The chemical problem at this site on a cyanobacterial anti-sigma factor antagonist is to cover a mostly helical surface where leucine, isoleucine and methionine lie beside serine hydroxyls and a few charges. A binder must bury the nonpolar groups while giving the polar ones partners. The binder here is a nanobody (VHH), and numbering is sequential along each chain.

Target sequence: MIKVIELSGILDGTQVDAFHQQIGEALETGASVILVDLEKVTFMDSSGLGALASAHKKVRAAGKRLSFCSIGEQVKILFELTSMDQVFEVFPNREAFDQTVLSGAVS

Starting nanobody: QVQLQESGGGLVQAGGSLRLSCKASGIIFSEYLMTWYRQAPGKERELVALITSDGYTYTVDSVKGRFTISRDNVQNTVYLEMNNLKPEDTAVYYCNALNSRIFEQYWGQGTQVTVSS

Co-folded model of the target and the binder:
């Protein structure tokens, strides 16, 4: 089961608790893959980055897959400057994720 | 003017411990994500650990369980506690400060860590 979480606007400390609750609920309801869609996120600060890294750790500890897609330029630069682009699985868009994950699931 | 000053490096035997410090001046320290990188001879600079302004930490797998990053926002200092050191940890260790809102970034001059076998 794939759960998509769509975030929007400014990803900062004010969104951390809500995001972590969405991650927890996805795992509780049996998601095996969680996709965080960042298409509508225009800005992310270090608290937002920390929230994503915490979710990544939690989902991996549960033996599940966490992926991101559609990051904007500001988010891309933040991932690169912190080297988290080498840690996170990031797809250019939703279609690329679907092709990779759904083709693997079918075979 | 902004300064990041690393200290605490040196020569240590394998299995030993060191504590690196990086003291910052000229920034609002609590607004910066702090990172330790290292660069061994002939290799590219690589991430070791980072700590966000709100205290989340990440350490790379190669040092997980041996290295701990922490920060003191009163003393404007980030630390790297290195335990059970191995010869492959030999490198120049660099402190980095990043303000993620404006992408303002600063580097220290580095401190040498040498681990003998």
């Amino acid at each position: 089961m794939i759960k998509v979480i769509e975030l929007s606007g400014i990803l900062d400390g004010t969104q951390v608790d809500a995001f972590h609750q969405q991650i927890g609920e996805a795992l509780e309801t049996g998601a095996s893959v969680i996709l965080v869609d960042l298409e509508k996120v225009t800005f992310m600060d270090s608290s937002g980055l920390g929230a994503l890294a915490s979710a990544h750790k939690k989902v991996r500890a549960a033996g599940k897959r966490l992926s991101f897609c559609s990051i904007g330029e500001q988010v891309k630069i933040l991932f690169e400057l912190t080297s988290m682009d080498q840690v996170f699985e990031v797809f250019p868009n939703r279609e690329a994720f679907d092709q990779t994950v759904l083709s693997g699931a079918v075979s | 003017q902004v300064q990041l000053q690393e200290s605490g490096g040196g020569l240590v035997q394998a299995g030993g411990s060191l504590r690196l410090s990086c003291k910052a001046s000229g920034i609002i320290f609590s607004e910066y994500l702090m990172t330790w990188y290292r660069q061994a001879p002939g290799k590219e600079r690589e991430l070791v650990a980072l700590i966000t302004s709100d205290g989340y930490t990440y350490t790379v797998d190669s040092v997980k369980g041996r290295f701990t990053i922490s920060r003191d926002n009163v003393q404007n200092t980030v630390y790297l506690e290195m335990n059970n050191l191995k010869p492959e940890d030999t490198a120049v260790y660099y402190c980095n400060a990043l303000n993620s809102r404006i992408f303002e970034q600063y580097w220290g001059q580095g401190t040498q860590v040498t681990v003998s076998s």

All structures and changes in binding are computed, not measured. Each candidate is made from, and compared with, the best design so far, called the baseline. Mutations always refer to the nanobody.

In terms of predicted binding, D54->H is a large step backward. In CDR2, D54 rests against target S47 and hydrogen-bonds to it, whereas the histidine candidate has no reliable pose. A bulkier, mostly neutral ring may be a poor substitute for a compact carboxylate beside this serine.

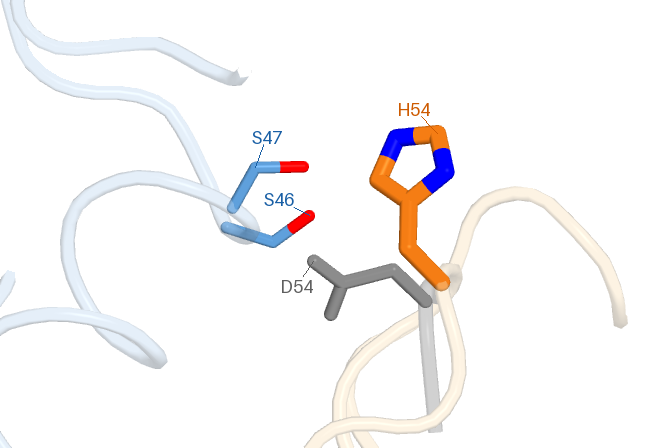
D54->H beside target S46 and S47, with the old side chain gray, the new one orange and target residues blue. Each close-up shows one of several predicted models, with close polar atoms joined by dashes; the text counts only contacts that most of the models share.

The binder bearing R101->K/F103->K is predicted to bind worse than the baseline. In CDR3, R101 lies against target F43, and F103 covers target Q74, I77, L78 and L81. K101 only grazes target F43 and D45, and K103 only I77. Lysine probably suits the nonpolar patch poorly, though either mutation could contribute.

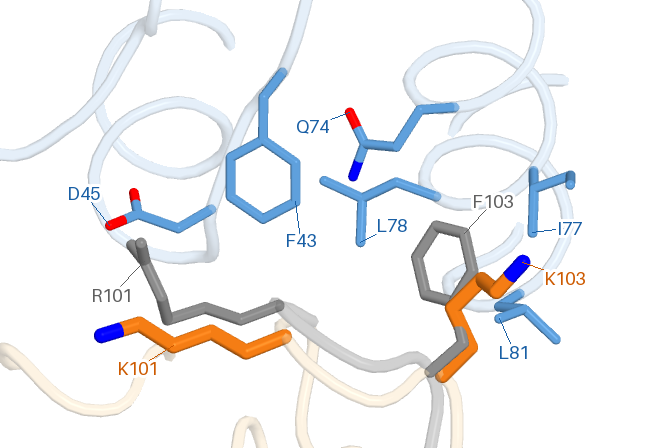
R101->K/F103->K with target F43, D45, Q74, I77, L78 and L81.

L50->I/Y56->G is likely a major setback. These CDR2 residues cover different spots, L50 on target M84 and Y56 on target G50 and S54. Isoleucine moves a branch toward the backbone and glycine removes a side chain altogether; together they leave no dependable pose.

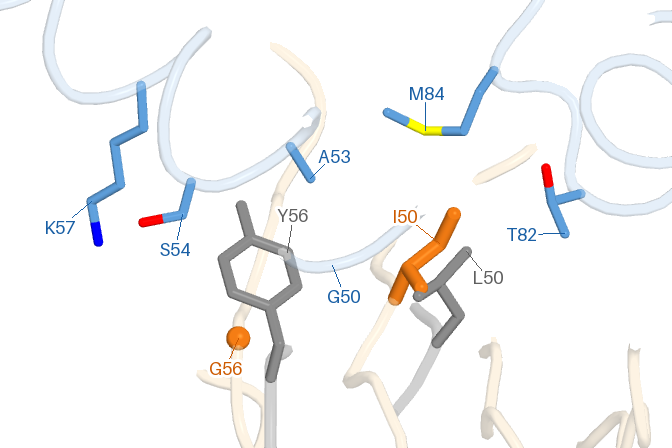
L50->I/Y56->G near target G50, S54 and M84.

For binding to the target, L33->F/F103->Y is predicted to be strongly detrimental. L33 in CDR1 sits against target S46 and T82, where a ring might crowd the interface. Tyrosine adds a hydroxyl to the CDR3 ring covering target I77, L78 and L81. The complex is too uncertain to test either explanation.

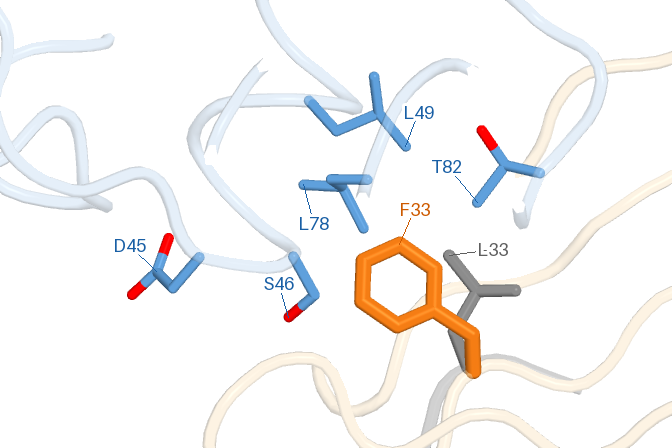
L33->F near target S46, L49 and T82.

With L33->T/L50->V, predicted affinity falls sharply. Both leucines become shorter and beta-branched, which may withdraw nonpolar surface from target T82 and M84, but no credible pose emerges.

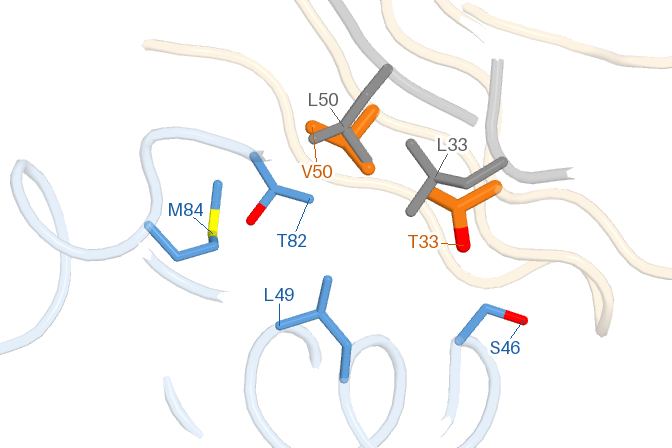
L33->T/L50->V with target S46, L49, T82 and M84.

In modelled binding, Y56->R/R101->W ranks far below the baseline. It puts a long cation where CDR2 meets target G50 and S54, and a bulky indole where CDR3 meets target F43. The binder cannot be placed with confidence, so the cause remains open.

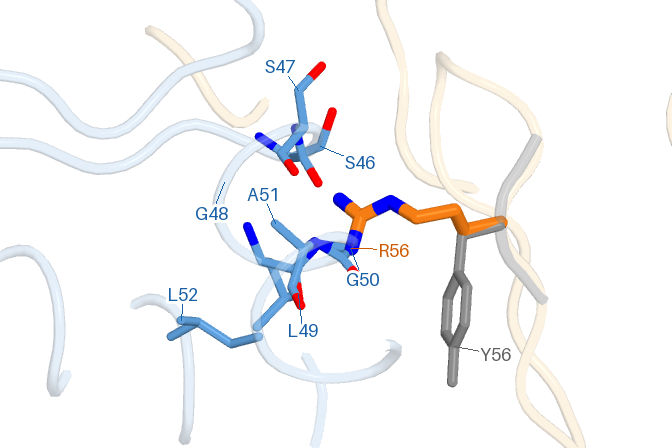
Y56->R, overlaid on the earlier design's pose, near target S46 to L52.

The binder bearing S100->T is expected to bind better than the baseline. In CDR3, S100 touches target D45 and S46 and hydrogen-bonds to the S46 backbone. T100 keeps that bond and the S46 contact, and now reaches target L78 instead of D45. The added methyl plausibly buries nonpolar surface without sacrificing the hydroxyl. This candidate becomes the baseline.

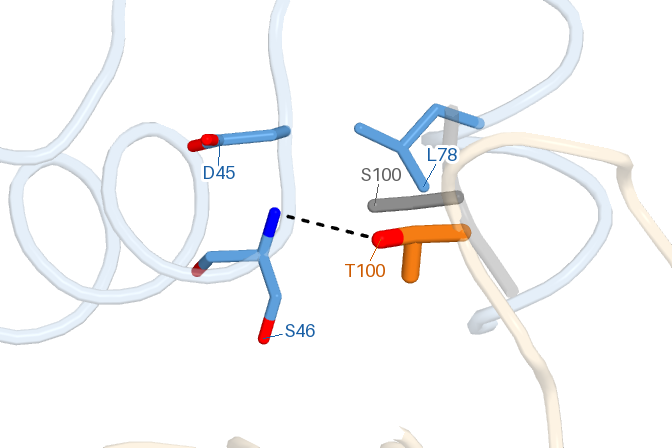
S100->T with target D45, S46 and L78.

R101->K is likely a setback. In the current baseline, R101 forms a salt bridge with target D45, while K101 merely brushes D45 and F43. Charge is conserved, so the reach and flat shape of the guanidinium group appear to matter.

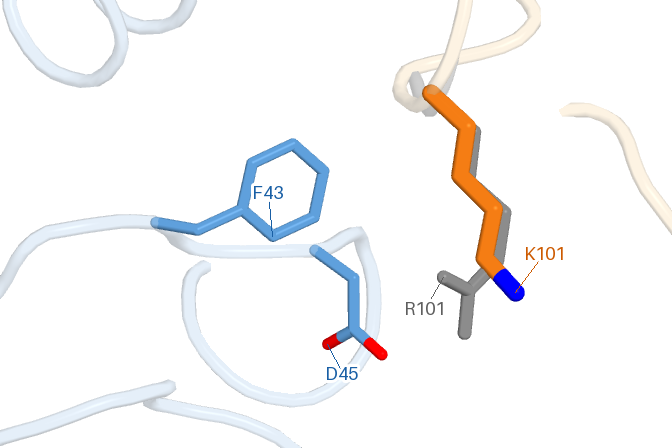
R101->K beside target F43 and D45.

For predicted binding, L50->S is highly detrimental. The leucine lying against target M84 gives way to a small polar side chain, and no reliable pose remains. Since this mutation stands alone, it suggests that nonpolar cover for the methionine is important.

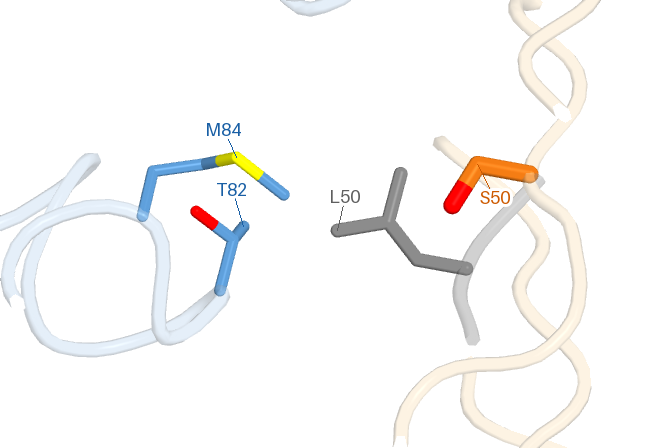
L50->S near target T82 and M84.

When L33->T is introduced alone, computed affinity falls. L33 contacts target T82, whereas T33 only skims target S46, and the salt bridge from binder R101 to target D45 also disappears. The hydroxyl may be unwelcome here, or the cost may arise indirectly through CDR3.

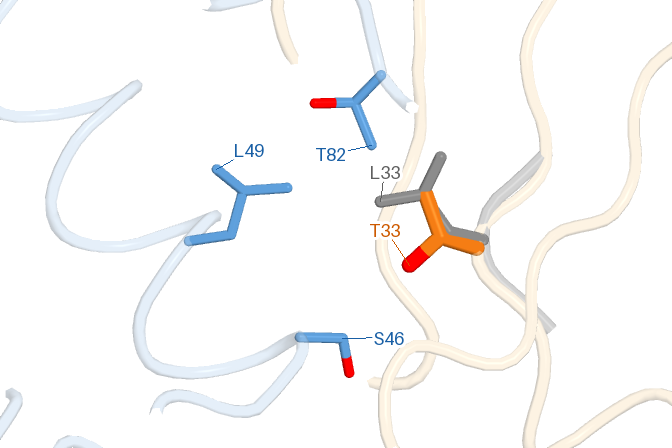
L33->T with target S46, L49 and T82.

In terms of predicted binding, Y56->P/R101->N is a long step backward. Y56 now lies against target H20, G50 and S54, and proline could distort its CDR2 loop. Neutral asparagine cannot replace the R101 salt bridge to target D45. Without a trustworthy pose, these effects cannot be separated.

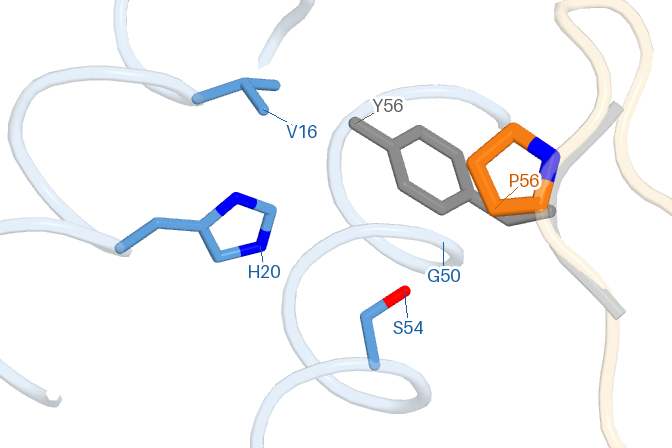
Y56->P near target V16, H20, G50 and S54.

The binder bearing L50->K/F103->M is modelled to bind far worse, with no settled pose. Lysine brings a charge toward target M84, while methionine replaces the rigid ring over target I77, L78 and L81 with a flexible chain. Either could weaken nonpolar packing.

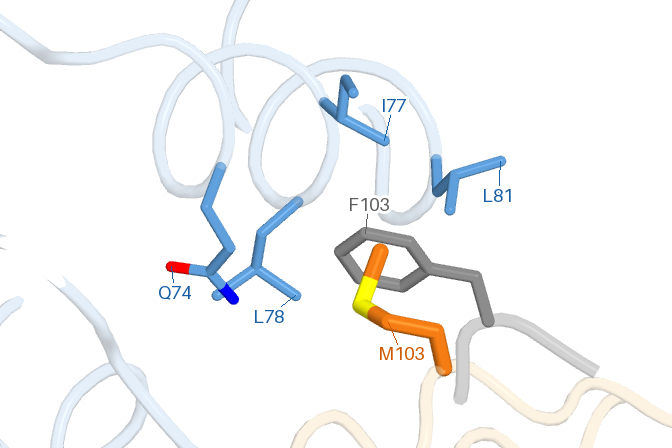
F103->M with target Q74, I77, L78 and L81.

D54->E/T100->N is likely a setback. E54 preserves the hydrogen bond and packing at target S47. N100 bonds to the backbone of target M44 as well as S46, and packs on D45 and L78 instead of S46 and L78. Elsewhere, binder L33, Y37 and Y56 gain contacts with target S46, T82 and V16, respectively, but binder F103 loses target L78. That loss may outweigh the gains, although the contacts give no clear explanation.

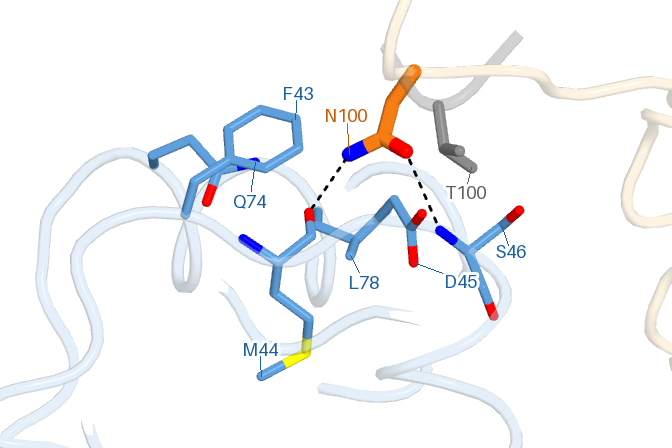
T100->N near target M44, D45, S46 and L78.

For binding to the target, Y56->V/T57->E is predicted to be beneficial. V56 keeps the contact with target G50 but gives up H20 and S54. Its CDR2 neighbor, which as threonine scarcely meets target K57, now makes a backbone hydrogen bond to it, and binder Y58 gains packing against target H56. The loop may seat better, perhaps helped by glutamate near a lysine, though neither mutation is isolated. Both are carried forward.

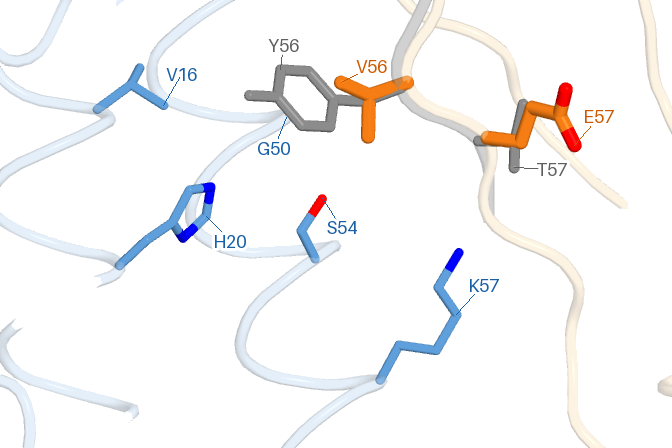
Y56->V/T57->E with target H20, G50, S54 and K57.

With T52->Q/Y58->I, expected affinity drops steeply and the pose becomes unreliable. In CDR2, T52 lightly touches target S46 and G50, while Y58 spans target A53, H56, M84 and V87 and hydrogen-bonds to H56. Glutamine may be too long, or isoleucine unable to cover what the ring does.

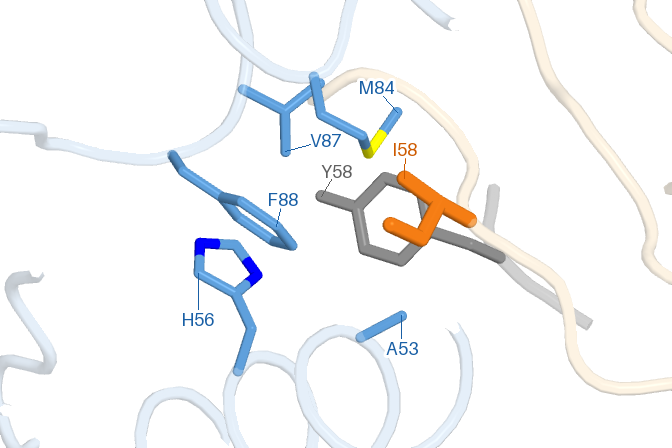
Y58->I near target A53, H56, M84 and V87.

In modelled binding, L50->R/S53->R is a severe step backward. Long cations replace both the leucine on target M84 and the CDR2 serine that hydrogen-bonds to target S46 through backbone and side chain. Crowding and buried charge are plausible causes, but there is no dependable pose to inspect.

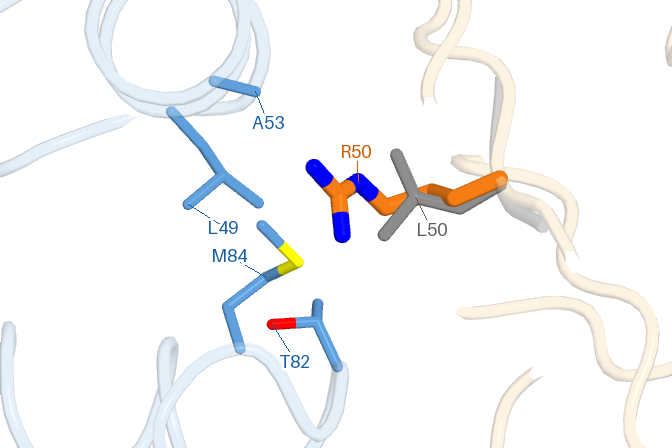
L50->R, overlaid on the earlier design's pose, near target L49, A53, T82 and M84.

The binder bearing S53->E/D54->T is predicted to bind less well than the baseline. E53 still hydrogen-bonds to target S46, but the bond from the binder backbone is gone. T54 makes no stable contact, forfeiting target S47. Shifting the acid by one position apparently fails to preserve the fit to these serines.

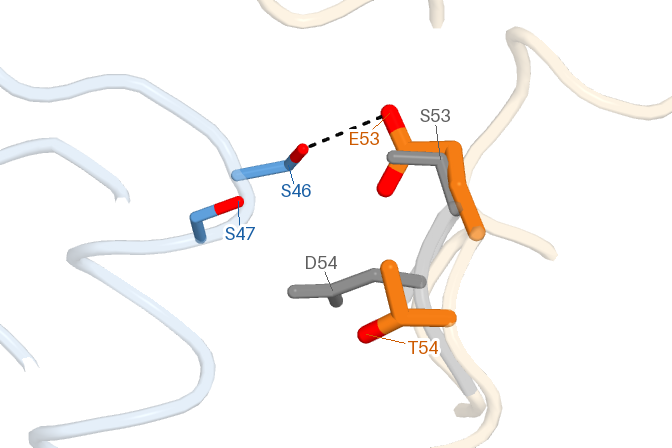
S53->E/D54->T beside target S46 and S47.

L33->V is likely a wash, and the baseline is retained. V33 leaves target T82 and only grazes S46, while binder Y58 loses target A53. The T82 contact thus seems dispensable. Valine resembles threonine in shape, so the earlier threonine penalty may reflect polarity more than size.

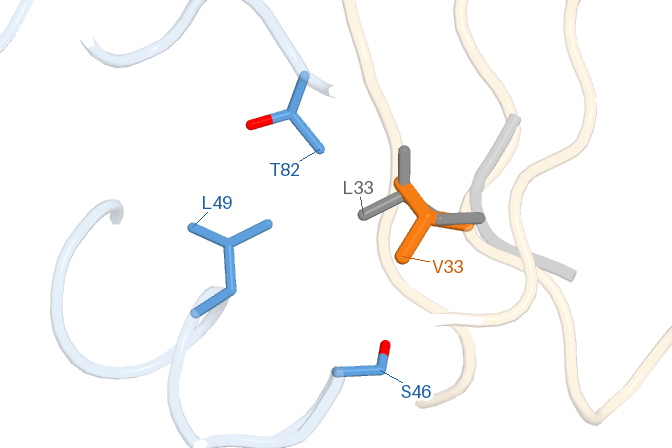
L33->V with target S46, L49 and T82.

For predicted binding, S53->T/Y58->F is beneficial. T53 keeps the backbone and side-chain hydrogen bonds to target S46 and adds packing against it. F58 still covers target A53, M84 and V87 but leaves H56, and binder R101 regains target F43. The tyrosine hydroxyl therefore seems unnecessary, although the gain cannot be assigned to either mutation alone. Both are kept.

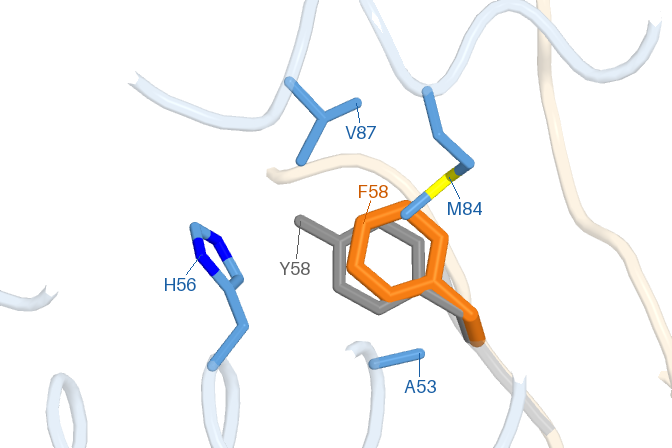
Y58->F with target A53, H56, M84 and V87.

The best design overall carries S53->T/Y56->V/T57->E/Y58->F/S100->T. It has a confidently modelled interface and is predicted to bind far better than the starting nanobody.

Final nanobody: QVQLQESGGGLVQAGGSLRLSCKASGIIFSEYLMTWYRQAPGKERELVALITTDGVEFTVDSVKGRFTISRDNVQNTVYLEMNNLKPEDTAVYYCNALNTRIFEQYWGQGTQVTVSS

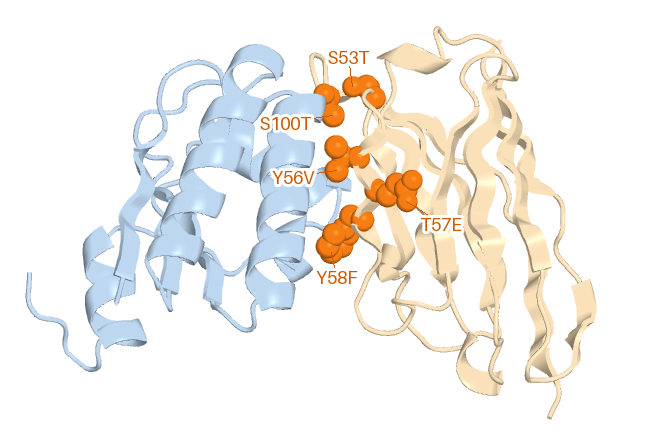
The final complex, with the target pale blue, the binder pale orange and side chains differing from the start as orange spheres.

The predictions favor nonpolar cover for the target's hydrophobic patches: binder L50 and F58 on target M84, F58 also on A53 and V87, and binder F103 across I77, L78 and L81, supported by binder L98. Around target S46 and S47, they favor compact hydrogen-bonding side chains, namely threonine at binder 53 and 100 and aspartate at 54. Arginine is preferred to lysine at binder 101, near target F43 and D45, although the final model shows only the F43 contact. In the framework, binder Y37 hydrogen-bonds to target L81 and S83, L47 rests on S83, and D61 pairs with target R60; these positions are untested.

Binder 33 accepts leucine or valine, and valine at 56 is favored in combination with glutamate at 57. The predictions argue against polar residues at binder 33 and 50, histidine at 54 and, on evidence from paired mutations only, loss of the phenylalanine at 103 or the ring at 58. Overall, they favor small adjustments that add packing while preserving the hydrogen bonds to the target's serines.